Single substitutions in a nanobody against a bacterial four helix bundle protein

The starting design was a nanobody (VHH) of 119 residues that sat with all three of its CDR loops against the helices of its target, a bacterial four helix bundle protein. All structures and binding outcomes described here were computed from models of the complex, and none was measured. Residues are numbered sequentially along each chain, without an antibody numbering scheme.

Target sequence: MSKAQLEISNIKTKMSNEVQITKHKFDLEERTSIFAEEVIDFLKLLGSNPINRILISQLTRSACSIGANYMEADAAESKKDFKHKISICKKEAKETRHWLRMVAKANPDYQEKCRQLWREAHELLLIFSTILKK

Starting design: QVQLQESGGGLVQPGGSLRLSCAASGFDLDIPWMSWVRQAPGEGREWVSTIRFSGGRTYYADSVKGRFTIARDNVKNTLYLLMDSLKSDDTAVYYCARQLFGSGRFDYWGQGTQVTVSS

The predicted pose of the binder on its target:
Amino acid sequence: MSKAQLEISNIKTKMSNEVQITKHKFDLEERTSIFAEEVIDFLKLLGSNPINRILISQLTRSACSIGANYMEADAAESKKDFKHKISICKKEAKETRHWLRMVAKANPDYQEKCRQLWREAHELLLIFSTILKK
Amino acid sequence: QVQLQESGGGLVQPGGSLRLSCAASGFDLDIPWMSWVRQAPGEGREWVSTIRFSGGRTYYADSVKGRFTIARDNVKNTLYLLMDSLKSDDTAVYYCARQLFGSGRFDYWGQGTQVTVSS
């Protein structure tokens, strides 16, 4: 069973017209990896033009860097190193929201997908912010 | 205006099969993550299955794995749940819902369709 399936399966105790979520087994490592996969496959749909070439490059880097820096945080040798890497994850999540807004502007037909990805980047930002406060 | 409407529920004997449908309007079904969630009488809601955007990858609760199949038809903008080898434990109202990635939250869902597996 993939970690993403485990994370999703723990939803079953609380649903959308109830505010609560099961806390069981949300794996941030897998969630950041899945986010990057969703961004990569989305970017493959964009038209090949000079503006999109730049935006694809920027969004790919920032979105993939979230998970990459989280993996480094997992391997951190100190709490200070851990928090430093998490702060980078937070910065990359903020930057990813910016590039998604730019992609939405340049590609109006994909505004809804950009909005969904923006929401996930924002959720990750909030998670990293919470981690940093501990 | 986002709308989701389930259909295809009914009464079926154990070991039987059903296909649930969820017609979507107001958005393209292939863009968000889409899920089936069920609620048995007197119980909380239970996640059943999800299909995500990237590669059409699918996920299933352990209780239904190997018996249920989630699929979507992007031309008809319709989500499906193909249920085989039904058990009495599968008796529930089945909802389709638009999922916000792995957050455990849904921003839209339908009214539900009743599935009853009688022994």

The target presented an acidic surface interspersed with hydrophobic and basic side chains. In the binder's CDR1, W33 lay against target I34 and hydrogen bonded to target E38, while I31 rested on target K113 and shared a backbone hydrogen bond with it. In CDR2, R52 formed salt bridges with target E37 and E38, F53 nestled among target E38, D41, F42, L45 and K113, and S54 hydrogen bonded to target E38 and D41. In CDR3, F101 lay between target E38 and the helix bearing L117, R98 paired with target E112, and L100 and D107 met target R119.

Each trial made one substitution in the baseline, the best design up to that point. Trial 1 made Y59R in CDR2, which was strongly disfavored by the calculation. The tyrosine had rested against target A4, and the arginine variant could not be placed reliably on the target. A positive charge may seem a natural match for an acidic protein, but it was probably a poor replacement for a ring beside a small nonpolar residue.

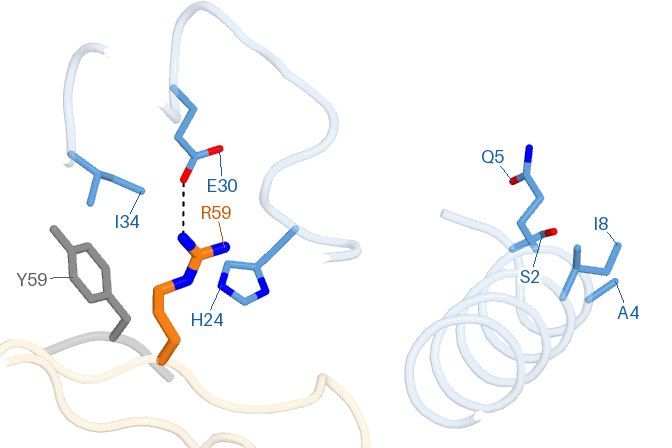
Y59R near target A4, H24 and E30, with the old side chain in gray, the new one in orange and target residues in blue. Throughout, dashed lines are the polar contacts of just the one model drawn; the description keeps to bonds found in a majority of the models.

In trial 2, the CDR3 substitution F106H was predicted to be severely damaging. F106 had no persistent contact with the target, so lost contacts did not explain why the variant lacked a well-defined pose. The phenyl ring may have supported the loop in a way that the smaller, more polar histidine could not.

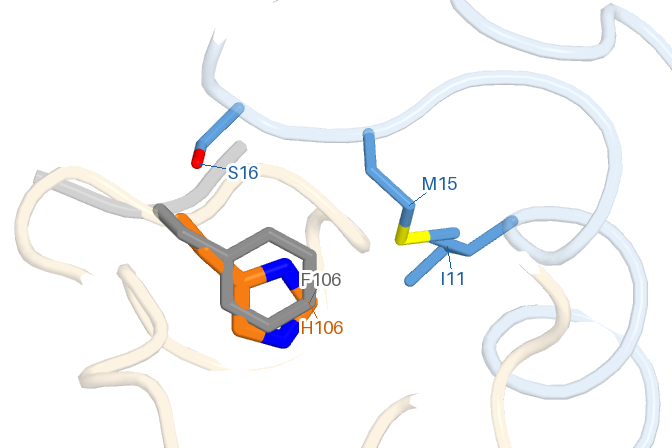
F106H, with the variant overlaid on the earlier pose, near target I11, M15 and S16.

Trial 3 introduced F101S in CDR3, and the calculation disfavored it. The phenylalanine had packed against target E38, Q116, L117 and E120, whereas the position of the serine variant was uncertain. Serine was probably too short and polar to cover the leucine and the carbon portions of the surrounding side chains.

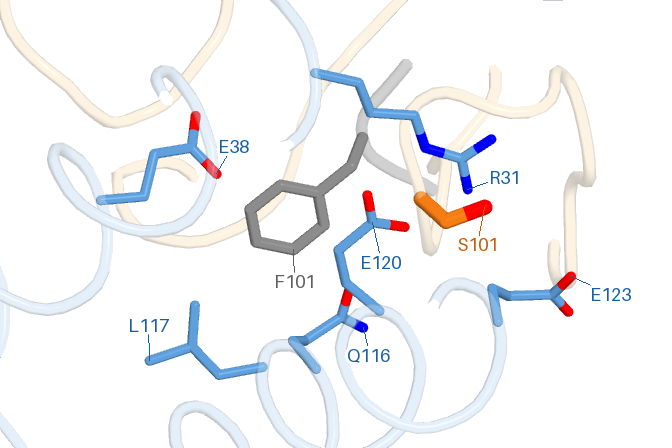
F101S among target E38, Q116, L117 and E120.

The CDR1 substitution W33Y, in trial 4, was predicted to be damaging. Tryptophan had both packed against target I34 and E38 and donated a hydrogen bond to E38, and no dependable pose emerged with tyrosine. Although tyrosine is also an aromatic donor, its smaller ring and differently placed polar group may have been unable to do both jobs at once.

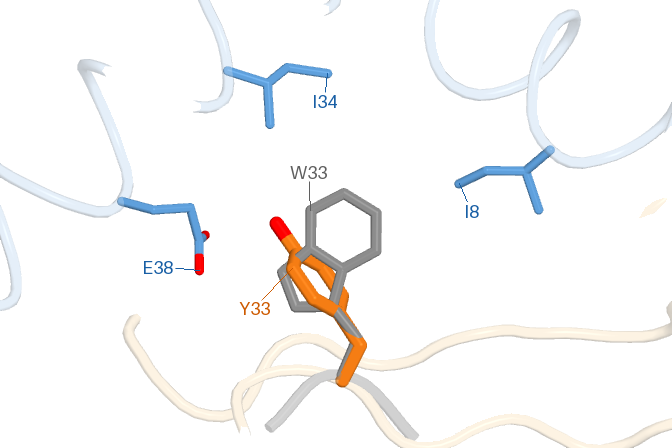
W33Y, with the variant overlaid on the earlier pose, near target I8, I34 and E38.

Trial 5 made R52H in CDR2, and the calculation weighed heavily against it. The arginine had lain along target I34 while pairing with target E37 and E38. Histidine is shorter and mostly uncharged at neutral pH, so it probably could not reproduce those salt bridges, and the model found no convincing alternative arrangement.

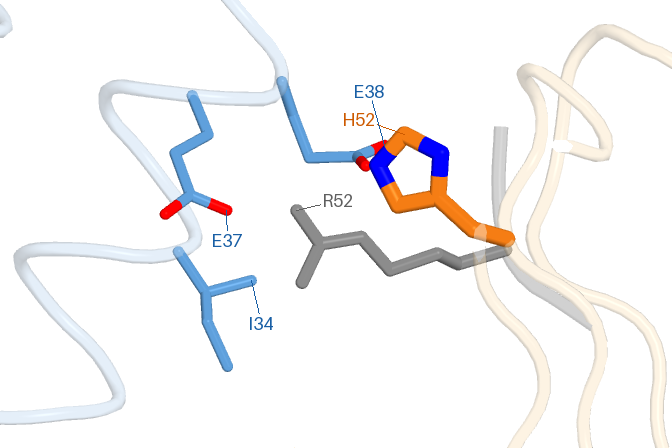
R52H, with the variant overlaid on the earlier pose, beside target I34, E37 and E38.

In trial 6, R52S was strongly disfavored as well. The variant had no clear placement on the target. Serine offered neither a charge for target E37 and E38 nor the length to cover target I34, and it apparently supplied nothing in exchange.

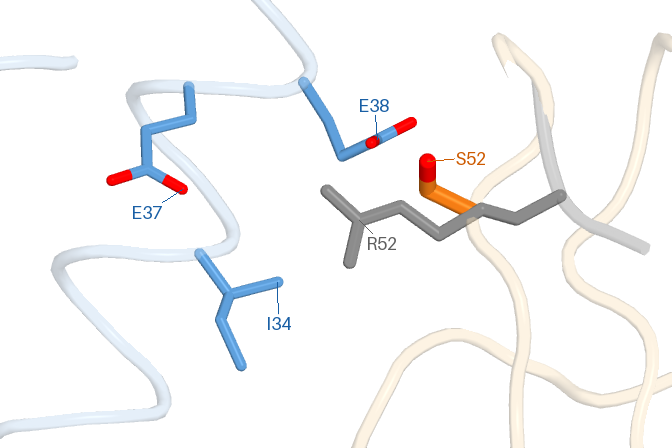
R52S beside target I34, E37 and E38.

Trial 7 tested S103Y in CDR3, which was predicted to be highly damaging. The serine had only grazed target R31, and with tyrosine the complex became poorly defined. Since there was little contact to lose, crowding by the large ring or a change in loop shape was the likelier cause.

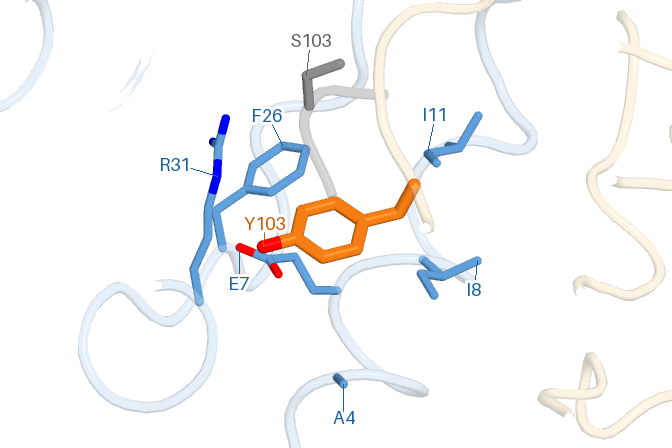
S103Y, with the variant overlaid on the earlier pose, near target I8, F26 and R31.

The neighboring substitution G104V, in trial 8, was strongly disfavored by the calculation. Glycine had made only glancing contact with target I21, and the valine variant found no reliable pose. Glycine permits backbone angles that are difficult for a branched residue, so CDR3 may have needed either that freedom or the empty space.

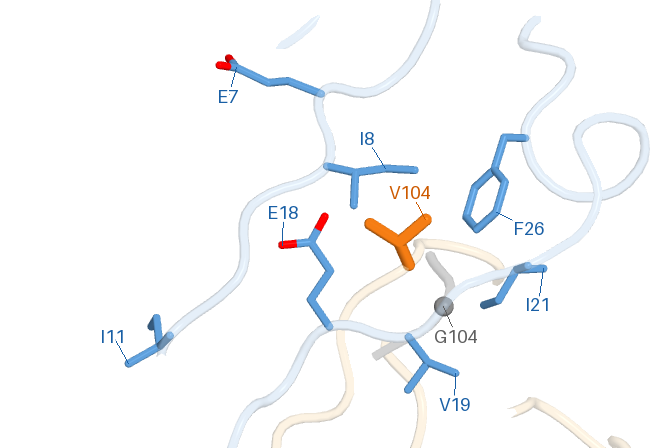
G104V near target V19, I21 and F26.

Trial 9 made F101L, and the predicted damage was large. The ring's packing against target E38, Q116, L117 and E120 gave way to an uncertain placement of the whole binder. Leucine fared even worse than serine had, which suggested that hydrophobic character alone did not satisfy this position.

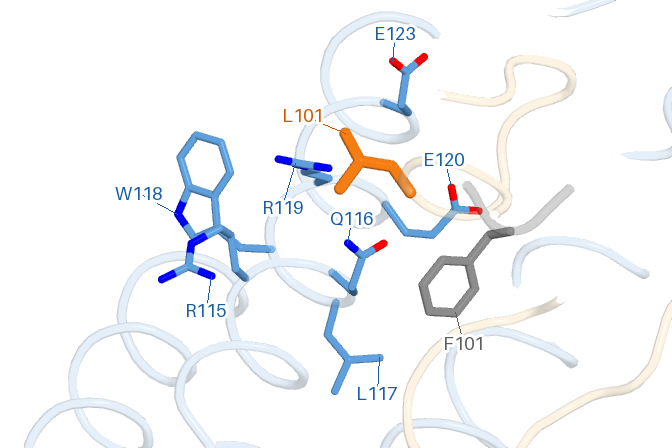
F101L, with the variant overlaid on the earlier pose, near target Q116, L117 and E120.

In trial 10, G102Y in CDR3 was disfavored. The glycine had lightly brushed target F26 and R31, and the variant could not be positioned with any certainty. A ring might in principle have stacked on either residue, but the added bulk or reduced backbone freedom presumably outweighed any such benefit.

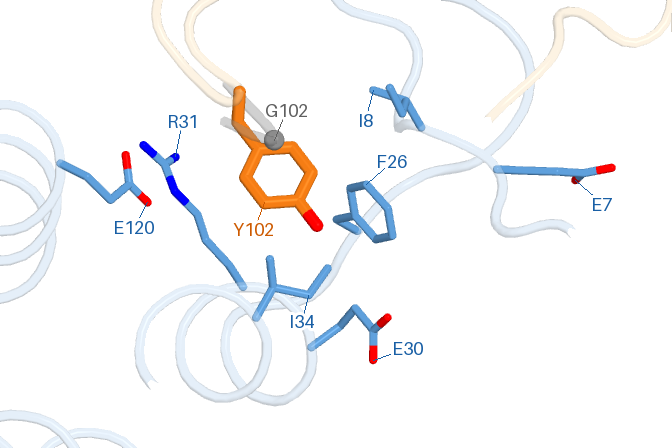
G102Y near target F26, E30, R31 and I34.

Trial 11 introduced R52Y, which was predicted to be tolerated, ranking about level with the baseline. The binder adopted a different pose, in which tyrosine leaned on target E38 without the arginine's salt bridges or its contact with target I34. This alternative fit, seen with neither histidine nor serine, may have offset the lost charge. It brought no clear gain, so the starting design remained the baseline.

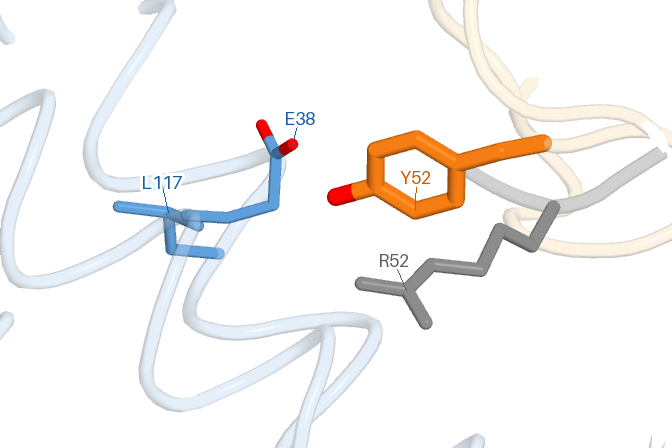
R52Y, with the old binder overlaid on the new pose, near target E38 and L117.

In trial 12, F101M was strongly favored by the calculation. Methionine kept the packing against target E38, L117 and E120 and gave up the contact with target Q116. The pose shifted, and binder Q99 gained a hydrogen bond to target H24. A plausible reading was that a long, flexible, unbranched side chain fitted between the helices better than a rigid ring, a branched leucine or a short serine. F101M was carried forward into the baseline.

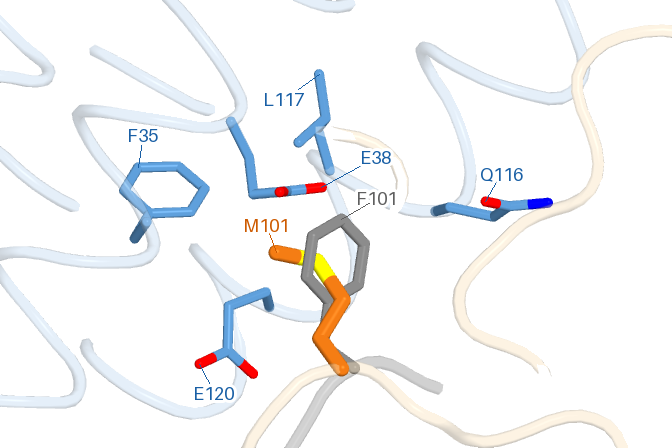
F101M among target F35, E38, Q116, L117 and E120.

Trial 13 added I31L in CDR1, which was predicted to be advantageous. In the shifted pose of the baseline, I31 no longer held a steady contact with the target. Leucine restored the backbone hydrogen bond to target K113, and binder framework residue W109 gained packing against target I21. Moving the side-chain branch away from the main chain may have let the loop settle more comfortably. The baseline now carried I31L and F101M.

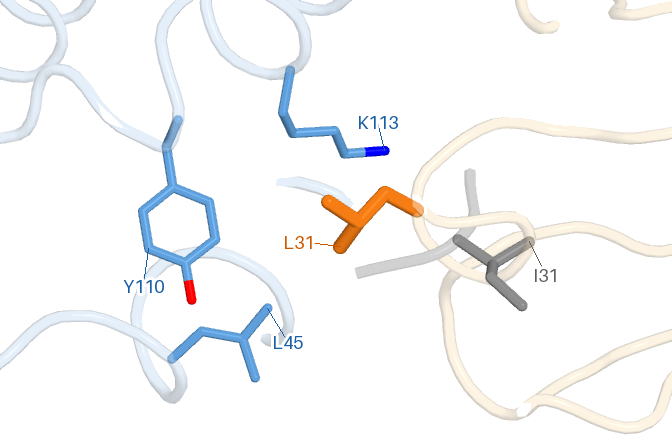
I31L beside target L45, Y110 and K113.

Trial 14 made the adjacent substitution P32S, and the calculation favored it. Proline had scarcely reached target Q116, whereas serine formed a hydrogen bond with it. Proline has no hydrogen bond donor and restricts the backbone, so both the new polar partner for the glutamine and a more relaxed CDR1 could have contributed. P32S joined I31L and F101M in the baseline.

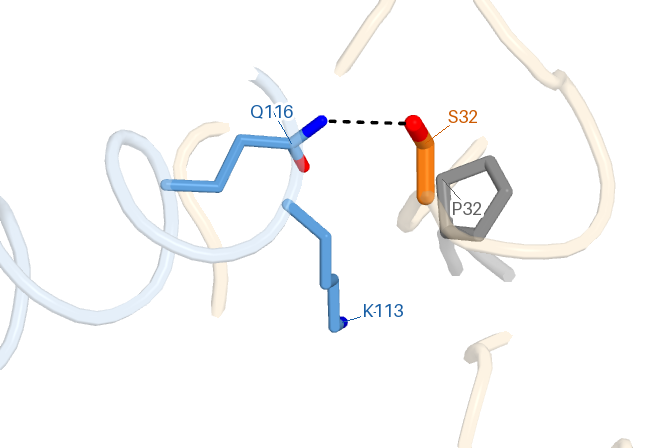
P32S beside target K113 and Q116.

In trial 15, S32T was predicted to be roughly neutral. Threonine retained a hydroxyl group, but the hydrogen bond to target Q116 faded to a marginal contact. Elsewhere, binder D107 lost its salt bridge with target R119, while binder T50 and Q99 made hydrogen bonds to target H24 that the current baseline lacked. These gains and losses appeared to cancel, and serine was kept.

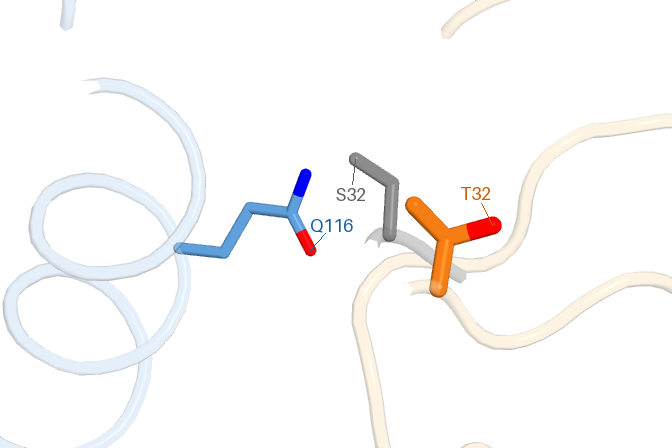
S32T beside target Q116.

The CDR2 substitution S54D, in trial 16, was disfavored by the calculation. Serine had fitted against target E38 and D41, with a backbone hydrogen bond to the former and a further hydrogen bond to the latter. Aspartate lost these interactions and brought a negative charge close to D41. The pose shifted and binder R52 lost its salt bridge with target E38, although binder L100 gained packing against target E120 and E123. Repulsion between the carboxylates probably displaced CDR2, and the substitution was not retained.

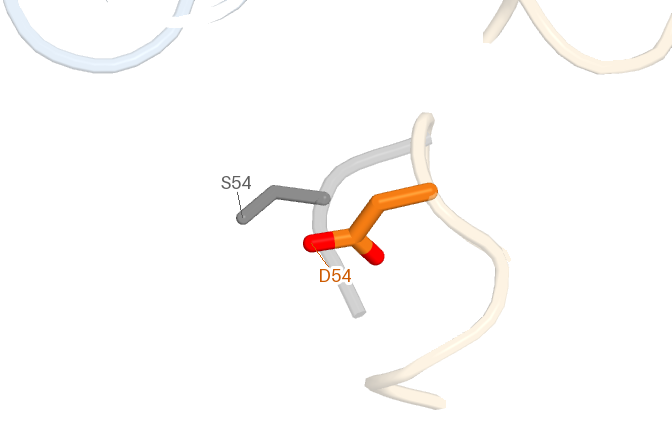
S54D, with the old binder overlaid on the new pose.

Trial 17 tested R52K, which was predicted to be damaging. The pose shifted, and lysine held no lasting contact where arginine had engaged target I34, E37 and E38. Positive charge alone was evidently insufficient. The broad guanidinium group of arginine can span neighboring carboxylates, which the compact amino group of lysine probably could not do here, and the baseline kept R52.

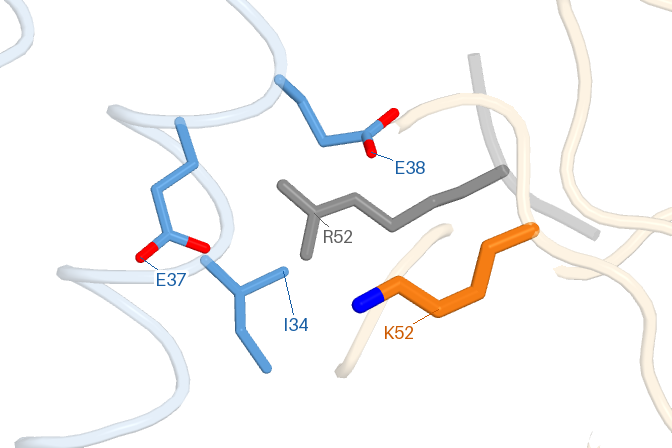
R52K near target I34, E37 and E38.

In trial 18, W33R was heavily disfavored. In the baseline, the tryptophan covered target F26, I34 and E38 and hydrogen bonded to E38, while the arginine variant had no trustworthy pose. Arginine could in principle have paired with the glutamate, but it presumably could not replace the broad nonpolar face of the indole ring. The baseline was unchanged.

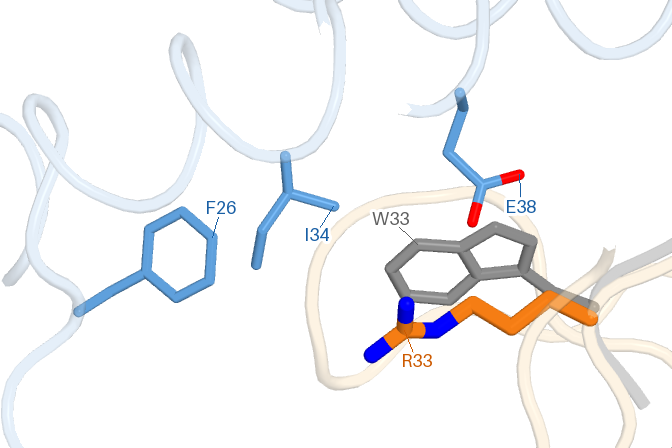
W33R near target F26, I34 and E38.

The best design overall was the baseline established in trial 14, carrying I31L, P32S and F101M. The calculation strongly favored it over the starting design, and its interface was predicted with confidence.

Final design: QVQLQESGGGLVQPGGSLRLSCAASGFDLDLSWMSWVRQAPGEGREWVSTIRFSGGRTYYADSVKGRFTIARDNVKNTLYLLMDSLKSDDTAVYYCARQLMGSGRFDYWGQGTQVTVSS

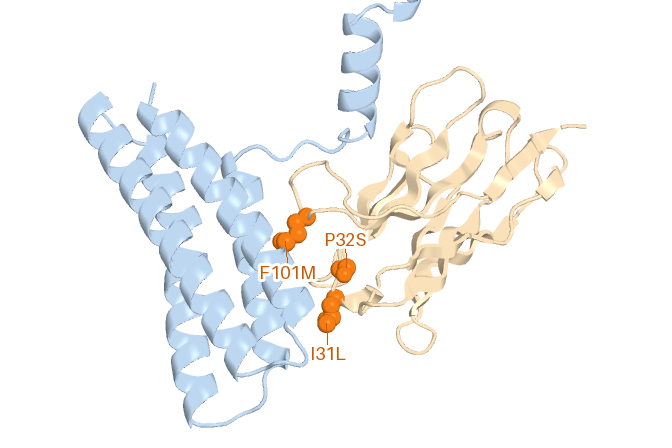
The whole final complex, with the target in pale blue, the binder in pale orange and the side chains from I31L, P32S and F101M as orange spheres.

Taken together, the predictions favored a binder that surrounded target E38 while covering the hydrophobic residues nearby. Tryptophan at binder position 33 combined a broad ring over target F26 and I34 with a hydrogen bond to E38. Arginine at 52 paired with target E37 and E38, and among its tested replacements only tyrosine matched it, in a different pose. Methionine was the preferred side chain at 101, against target L117, and a small neutral hydroxyl at 54 suited target D41. Binder F53 covered target F42 and L45, although it was never varied.

Around this center, the predictions favored leucine at binder position 31, against target Y110 and K113, and serine or threonine at 32, near target Q116. The final model also paired binder R98, R105 and D107 with target E112, E123 and R119, respectively, though no trial substituted those residues. Binder Y59, which finally lay on target H24 and F26, and binder F106, which lay on target I21, were better left unchanged in the trials made. The calculations argued against bulky side chains at binder positions 102 to 104 and against a negative charge beside target D41. They also cautioned against assuming that similar residues are interchangeable, since W33Y, R52K and F101L were all predicted to be damaging.